# Reshaping a minibinder against an AraC family regulator

A serine sits just after a proline at the head of a helix in the target, an AraC family transcriptional regulator from Escherichia albertii. From there the binding site runs past several arginines to a hydrophobic patch of tyrosine, leucine and phenylalanine. All structures and binding outcomes here come from computer prediction, and none has been measured.

Target sequence: MRDLRYNLVVIQPFFFIAQDYLERHLSDPDLSIHDCAQKCGISTRYLQKLFQEQGTTVNKWIQNRRMENYKCALTDPLLAEKNITQIAYDCGFSDISNLSRKFKAENMVTPSEYRRTRLARLYLFNTNH

Starting binder, 84 residues: SEEELDKEIQKKMDALTKFFKKFIKDAKENGEYESEEELMEAASKLFIPDFLKLMKLARKNPKMKRKIRRQMKRLGISSKYLKN

The predicted pose of the binder on its target:
Amino acid sequence: MRDLRYNLVVIQPFFFIAQDYLERHLSDPDLSIHDCAQKCGISTRYLQKLFQEQGTTVNKWIQNRRMENYKCALTDPLLAEKNITQIAYDCGFSDISNLSRKFKAENMVTPSEYRRTRLARLYLFNTNH
Amino acid sequence: SEEELDKEIQKKMDALTKFFKKFIKDAKENGEYESEEELMEAASKLFIPDFLKLMKLARKNPKMKRKIRRQMKRLGISSKYLKN
């Protein structure tokens, strides 16, 4: 019976609790494995194991989620007036120069270029035809 | 009316100017470019299409066309790619 479970996707209840905690605290630059493990009532070693079983690490998961939030915020029309650096801080980043370099390496454009291109259609003119 | 069109073009030009200046400020604060020349080239490439759309709207108004060209020059955007 236990061997049949290895052939299925197993989702631990603590994994969902941990993800929920991390999602709610992504904006805190001091967010840590320790804080998450303490909230879940489990060890940091076990918490990291849960994320490794999903093919990631806690820190990698946090970093990727912050980047996704940053990209969404850059293209959100309601945030169009907001300073791009402030958006990065609001997403939980603390090293803006490193973020900008990583963003360009991953997306081939700077954060400012990414924002301008995606929002241009909303500002003045629809894209043409 | 023609007066209403001129007001709309002026509104769009003012908004476009604000967005251009914000792009420059954001890019500088984020350290996104190695030189002013690189920044201005990137900004020009991004904003020229919108200024061309303004020129199309002002097609029948030579005074407004000159105003748009003057604003582009003030922002540092080359007008070489625009017809007279």

The binder meets the site with its first two helices and the loop between them. Every substitution is in the binder, and each mutant is built from and compared with the incumbent, the best design so far.

## The first helix and the loop

Is the mutant with Leu16 to Ile and Phe19 to Val worse at binding than the incumbent?

Prediction: No, it is about equivalent, and the starting design stays. On the first helix, position 16 shifts from target Leu124 to Phe125. Phe19 rests against target Tyr123, whereas the smaller Val19 only grazes target Arg116. Some neighboring packing is lost, but both replacements remain hydrophobic, which may explain the tolerance.

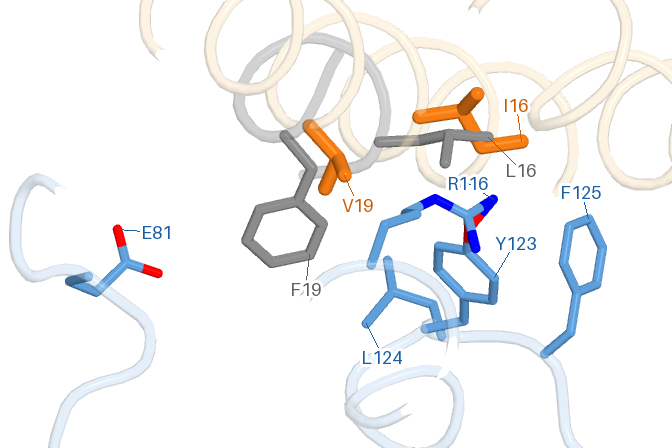
Leu16 to Ile and Phe19 to Val, with old side chains gray, new ones orange, and target residues including Arg116, Tyr123, Leu124 and Phe125 blue. These views use one predicted model apiece and draw its polar contacts as dashes; the text goes by what most predictions agree on, which may be fewer bonds.

Is Lys18 to Pro with Glu32 to Arg favorable or unfavorable for binding?

Prediction: Unfavorable. In the incumbent, Lys18 forms a salt bridge with target Glu81, and the loop's Glu32 hydrogen-bonds to target Thr110 and Ser112. The mutant cannot be placed reliably. Proline may distort the first helix, and arginine cannot accept hydrogen bonds as glutamate does, so either could be responsible.

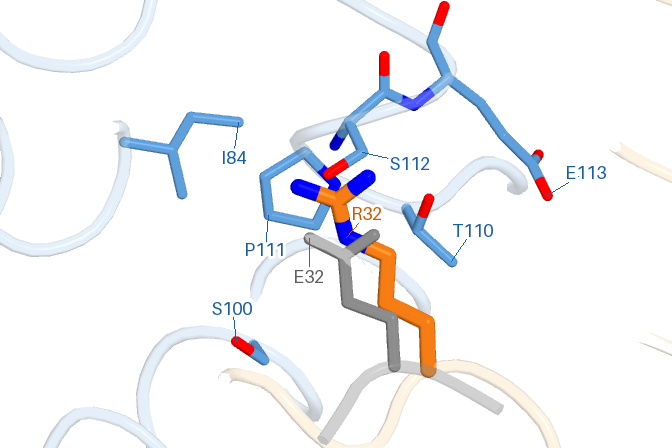
Glu32 to Arg, overlaid on the earlier pose near target Thr110, Pro111 and Ser112.

Should Glu32 to Tyr go into the affinity-maturation round?

Prediction: No; it seems to undermine binding severely. Glu32 bonds to both the side chain and the backbone of target Ser112, and with tyrosine no dependable complex emerges. A carboxylate suits the exposed backbone amides at the start of a helix, a role that a bulky, neutral ring probably cannot fill.

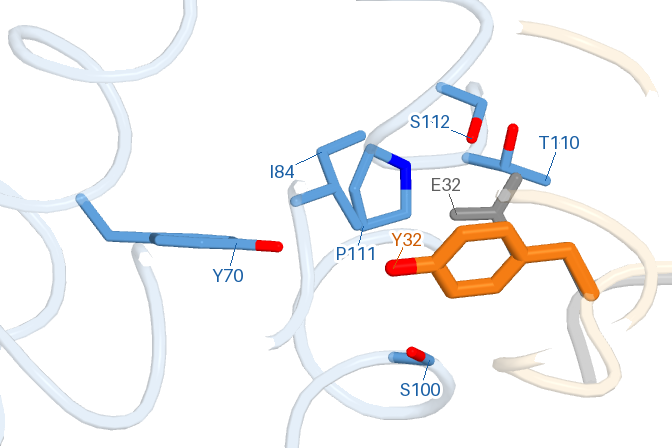
Glu32 to Tyr, overlaid on the earlier pose near target Tyr70, Thr110 and Ser112.

## The second helix and the loop's surroundings

True or false: relative to the incumbent, would Leu57 to Phe favor binding?

Prediction: False; binding would be essentially unaffected. Leu57, on the second helix, scarcely reaches target Phe125, while phenylalanine packs against it. The added contact at the edge of the site brings no evident benefit, and the substitution is not kept.

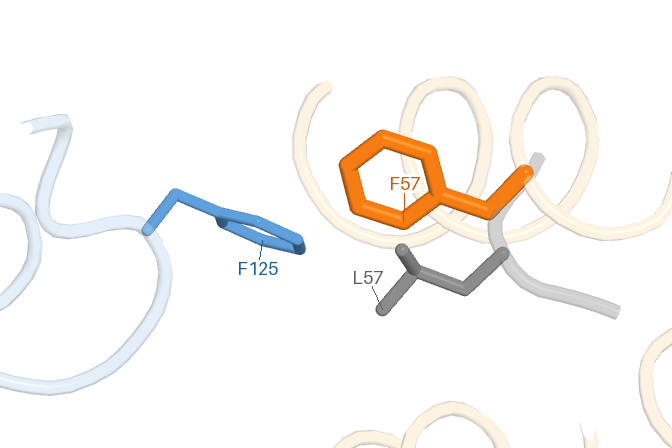
Leu57 to Phe beside target Phe125.

Does the mutant with Glu29 to Thr and Tyr33 to Phe bind worse than the incumbent?

Prediction: Yes, far worse. Glu29, late in the first helix, hydrogen-bonds to target Asn83, and the loop's Tyr33 to target Glu113. The mutant's position is uncertain. Threonine's shorter reach and phenylalanine's missing hydroxyl could each cost a bond, but their effects cannot be separated.

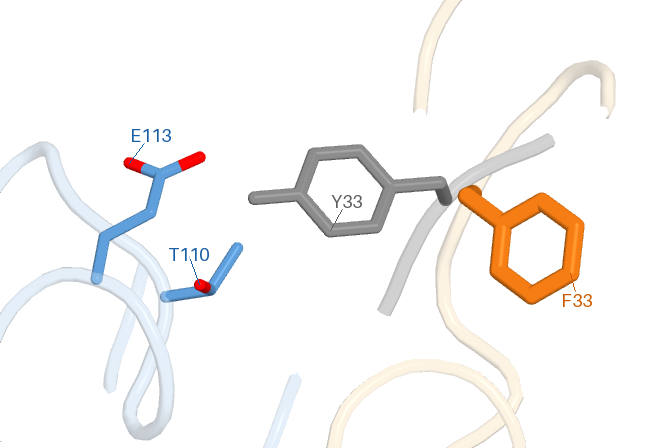
Tyr33 to Phe, overlaid on the earlier pose near target Thr110 and Glu113.

Is Glu32 to Val with Leu54 to Tyr favorable or unfavorable?

Prediction: Strongly unfavorable. Valine cannot reproduce the hydrogen bonds from Glu32 to target Thr110 and Ser112, and tyrosine adds bulk where Leu54 meets target Phe125. No convincing arrangement is found. The earlier single substitution makes position 32 the likelier cause, although Tyr54 may contribute.

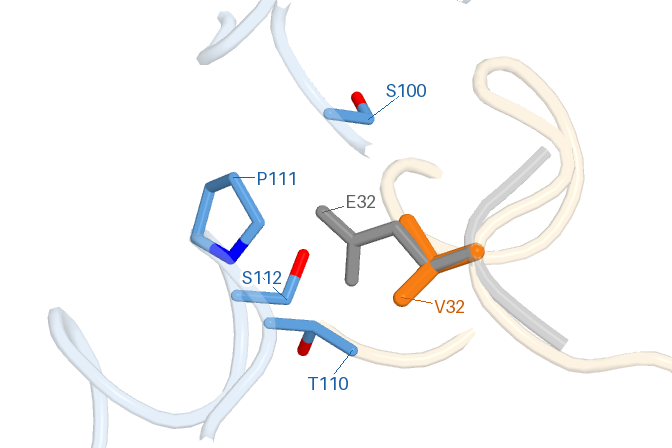
Glu32 to Val, overlaid on the earlier pose near target Thr110, Pro111 and Ser112.

Should Asn30 to Leu go forward into affinity maturation?

Prediction: Yes; it seems to boost binding, and this mutant becomes the incumbent. At the end of the first helix, Asn30 touches target Ile84 and hydrogen-bonds to Thr85. Leucine gives up that bond and nestles against target Ile84 and Pro111, suggesting that covering these nonpolar side chains is worth more. Elsewhere, Phe19 gains target Leu119, while Lys12 loses target Phe125 and Lys22 loses target Glu81.

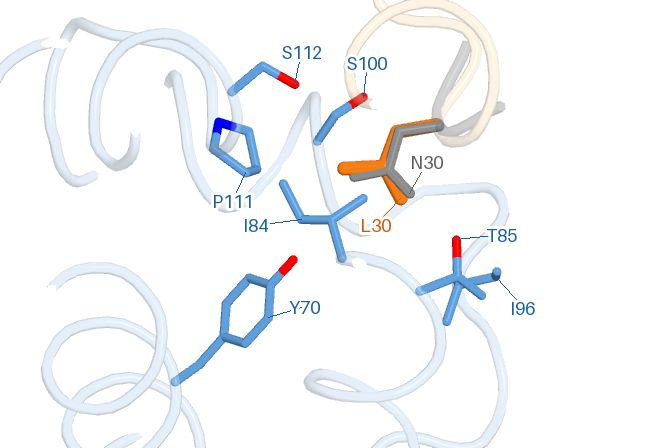
Asn30 to Leu among target Ile84, Thr85 and Pro111.

True or false: would Glu32 to Ala with Ala42 to Ile improve on the new incumbent?

Prediction: False; it would greatly disfavor binding. Alanine removes the carboxylate that engages target Thr110 and Ser112. On the second helix, Ala42 only brushes target Glu113, and isoleucine might crowd that spot, but the mutant's placement is too doubtful to tell.

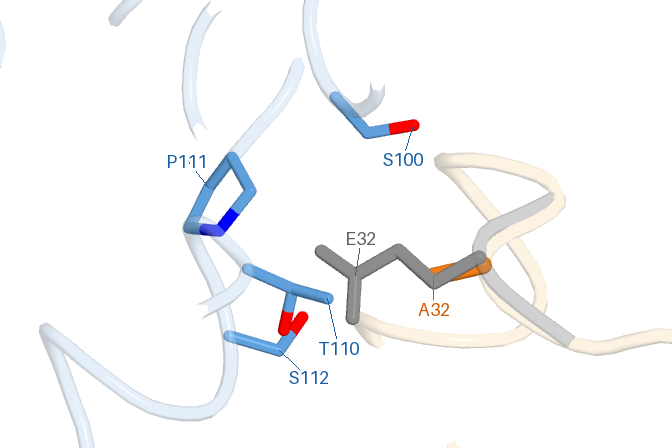
Glu32 to Ala, overlaid on the earlier pose near target Thr110 and Ser112.

## The central arginines and their flanks

Is the mutant with Asp26 to Ile and Lys53 to Val a worse binder than the incumbent?

Prediction: Yes, much worse. Asp26, on the first helix, lies against target Ile84 and Ser112 and forms salt bridges with target Arg115 and Arg116. Lys53, on the second, leans on target Phe125. The mutant has no reliable fit, plausibly because isoleucine leaves the arginines without this acidic partner.

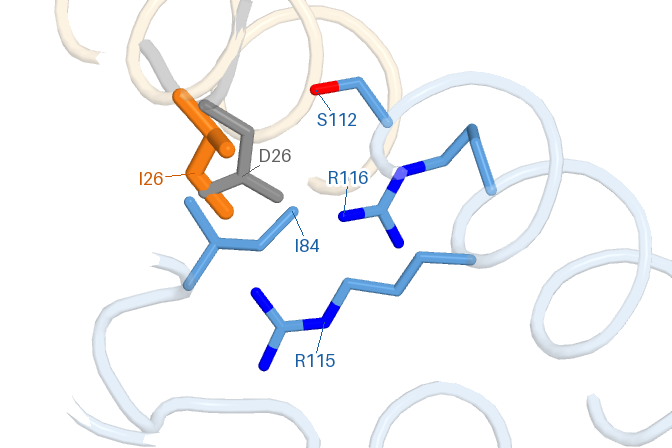
Asp26 to Ile, overlaid on the earlier pose near target Arg115 and Arg116.

Is Phe23 to His with Asp26 to Tyr favorable or unfavorable for binding?

Prediction: Very unfavorable. Phe23 spreads across target Ser112, Glu113 and Arg116, one helical turn from the salt bridges of Asp26. Histidine offers a smaller, more polar ring, and tyrosine replaces a compact charge with bulk. Either could explain why no trustworthy complex is modeled.

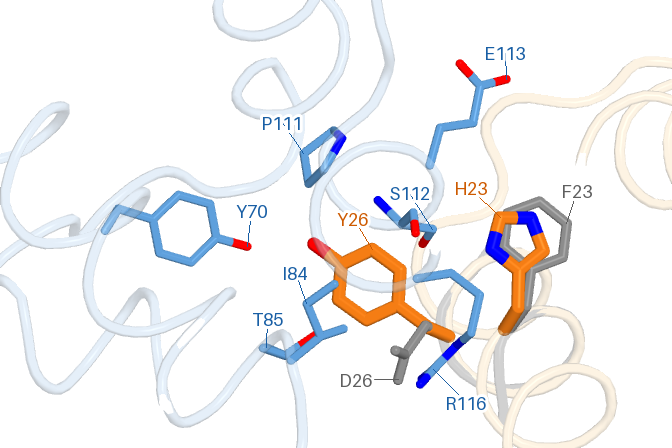
Phe23 to His and Asp26 to Tyr, overlaid on the earlier pose near target Ser112, Glu113 and Arg116.

Should Lys12 to Ala and Lys53 to Glu enter affinity maturation together?

Prediction: No; they seem to weaken binding. Lys12, on the first helix, lies along target Leu124 and hydrogen-bonds to its backbone, whereas alanine hardly reaches it. Glu53 still touches target Phe125, and Asp50 gains contact with target Leu124. Losing Lys12 is the more visible explanation, though the charge reversal at 53 may matter too.

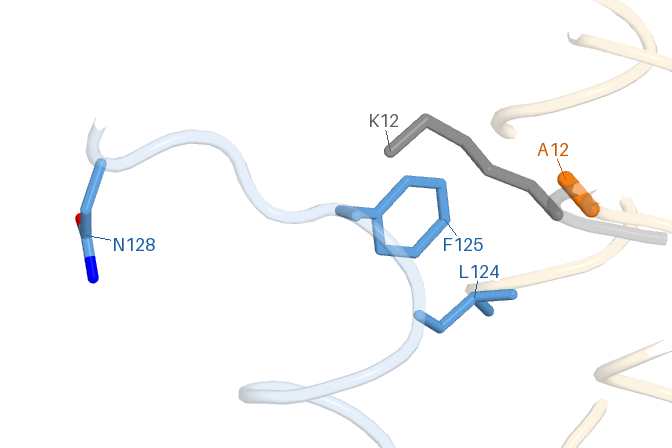
Lys12 to Ala beside target Leu124, Phe125 and Asn128.

True or false: would Asp26 to Phe with Lys53 to Ser favor binding?

Prediction: False; binding would suffer badly. Phenylalanine cannot pair with target Arg115 and Arg116 as aspartate does, and serine offers target Phe125 little surface. The binding mode is unresolved. Since the mutant carrying Glu53 still sits on the target, suspicion falls mainly on position 26.

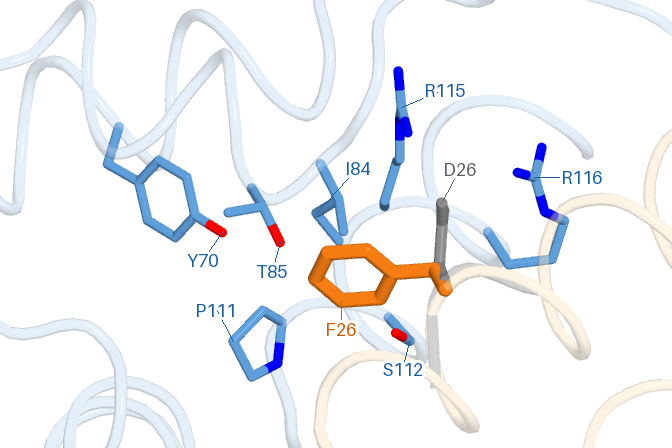
Asp26 to Phe, overlaid on the earlier pose near target Ile84, Arg115 and Arg116.

## Along the target helix

Does the mutant with Glu32 to Ala and Leu46 to Tyr bind less well than the incumbent?

Prediction: Yes, far less well. Alanine again lacks the group that bonds to target Thr110 and Ser112, while a larger ring replaces Leu46 where the second helix meets target Glu113. Without a credible model of the complex, the tyrosine's own effect stays unknown.

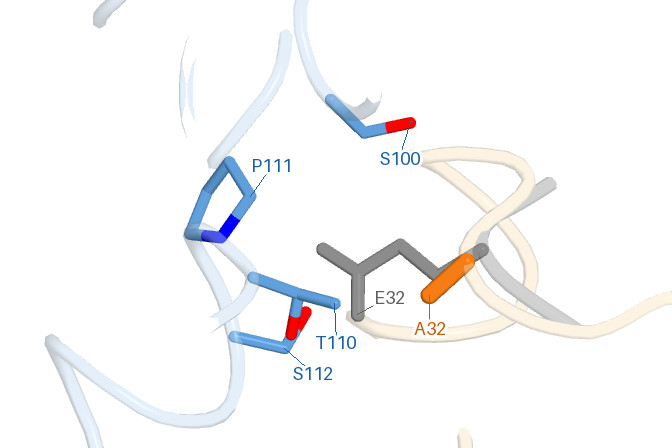
Glu32 to Ala, overlaid on the earlier pose near target Ser100, Thr110 and Ser112.

Is Phe19 to Glu with Phe23 to Gln favorable or unfavorable?

Prediction: Highly unfavorable. In the incumbent, Phe19 covers target Leu119, Ala120, Tyr123 and Leu124, and Phe23 covers target Ser112, Glu113 and Arg116. The mutant finds no clear seat. Two polar replacements probably strip the first helix of much of its hydrophobic face, and burying a charge at 19 would be costly.

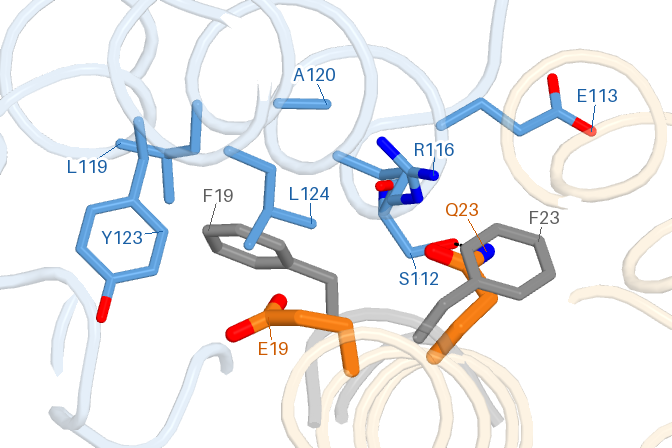
Phe19 to Glu and Phe23 to Gln with target Ser112, Arg116, Leu119 and Tyr123.

Should Leu16 to Ile with Glu32 to Ala be taken into affinity maturation?

Prediction: No; the pair seems to damage binding heavily. Leu16 contacts target Leu124 and Glu32 holds target Thr110 and Ser112, but their replacements cannot be located with confidence. Ile16 is tolerated in an earlier pairing, which points to the missing glutamate.

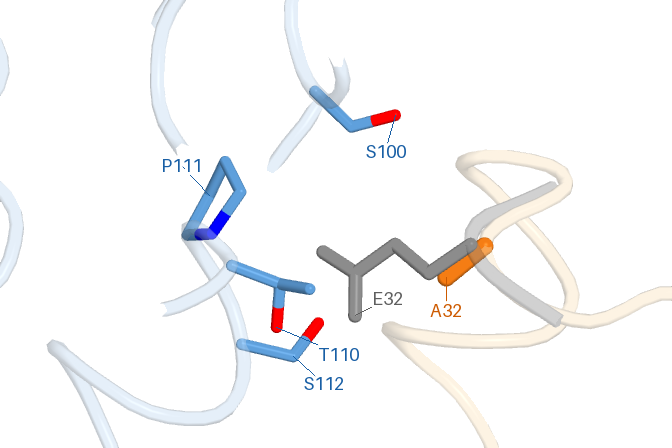
Glu32 to Ala, overlaid on the earlier pose near target Thr110, Pro111 and Ser112.

True or false: would Glu32 to Arg with Asp50 to Gln favor binding over the incumbent?

Prediction: False; it would sharply disfavor binding. Arginine reverses the charge facing target Thr110 and Ser112, and glutamine neutralizes Asp50, which touches target Phe125 from the second helix. The new contacts are uncertain, but a positive charge is probably ill suited to the start of the target helix.

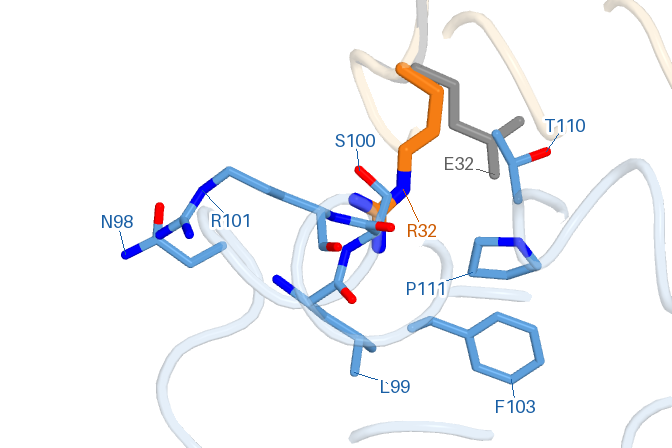
Glu32 to Arg, overlaid on the earlier pose near target Ser100, Arg101 and Thr110.

Is the mutant with Leu16 to Val and Lys22 to Phe worse at binding than the incumbent?

Prediction: No, it is better, and both substitutions join Leu30 in the incumbent. Val16 keeps the contact with target Leu124. Lys22 lies against target Arg116, a like charge, whereas phenylalanine packs against both that arginine and target Glu81. Less repulsion and a broader surface may explain the gain, though neither substitution is tested alone. Nearby, Ala15 gains target Tyr123 and Asp26 adds a backbone hydrogen bond with target Ser112, while Glu29 trades its bond to target Asn83 for contact with Ile84.

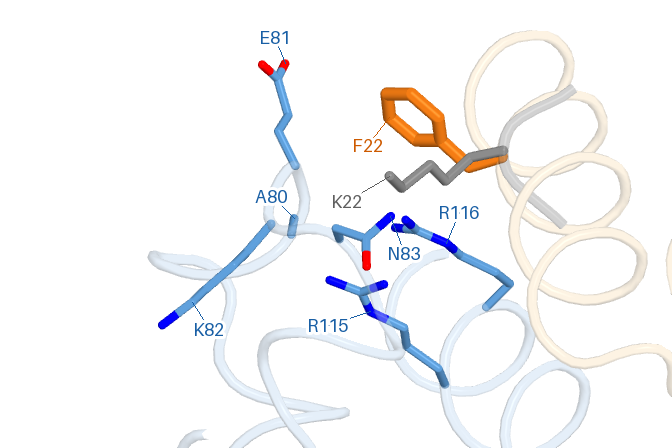
Lys22 to Phe near target Glu81, Arg115 and Arg116.

Is Ala15 to Phe with Phe19 to Met favorable or unfavorable for binding?

Prediction: Favorable, and both are kept. Ala15 touches only target Tyr123, while phenylalanine also reaches target Leu119 and Ala120. Met19 retains the old ring's contacts with target Leu119 and Ala120 and exchanges Tyr123 for Arg116. Asp50 also gains packing against target Arg121. Flexible methionine may make room for a ring one turn earlier, so the credit belongs to the pair.

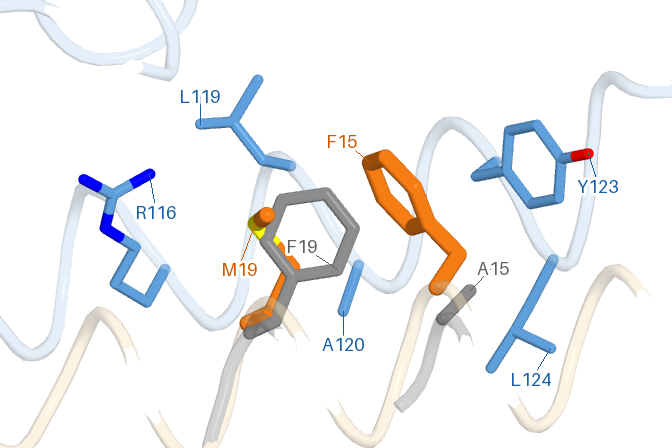
Ala15 to Phe and Phe19 to Met against target Arg116, Leu119, Ala120 and Tyr123.

## The whole interface

The best design carries Ala15 to Phe, Leu16 to Val, Phe19 to Met, Lys22 to Phe and Asn30 to Leu. It is predicted to bind far better than the starting design, with a confidently modeled interface.

Final sequence: SEEELDKEIQKKMDFVTKMFKFFIKDAKELGEYESEEELMEAASKLFIPDFLKLMKLARKNPKMKRKIRRQMKRLGISSKYLKN

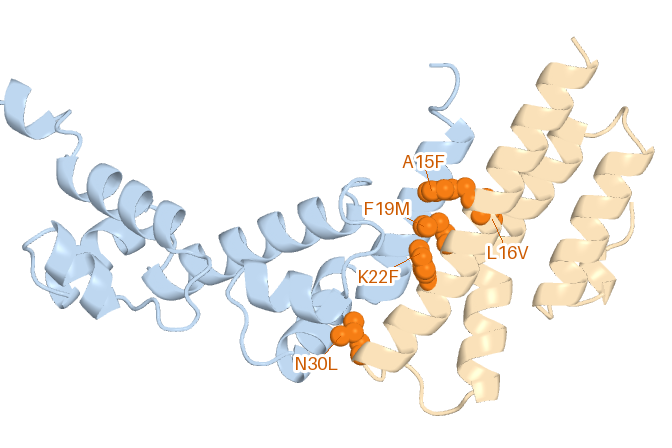
The final complex, with the target pale blue, the binder pale orange and side chains that differ from the start as orange spheres.

What does this target want from a binder?

The predictions favor acidic anchors surrounded by hydrophobic packing. Binder Glu32 meets target Thr110 and Ser112 at the head of the helix, and binder Asp26 pairs with target Arg115 and Arg116. Every mutant replacing either fares worse, although only position 32 is tested alone.

Along the first helix, the predictions favor leucine at 30 against target Ile84 and Pro111, phenylalanines at 22 and 23 beside target Arg116, and nonpolar side chains at 15, 16 and 19 over the patch from target Leu119 to Leu124. Paired substitutions also suggest keeping the hydrogen bonds of binder Lys12 and Tyr33, while a larger ring at 57 adds nothing evident.

The predictions argue against neutral or positive replacements for Glu32, bulky uncharged residues in place of Asp26, and polar residues at 19 and 23 together. More tentatively, they also disfavor proline within the first helix and a positive charge at 22, next to the target's arginines.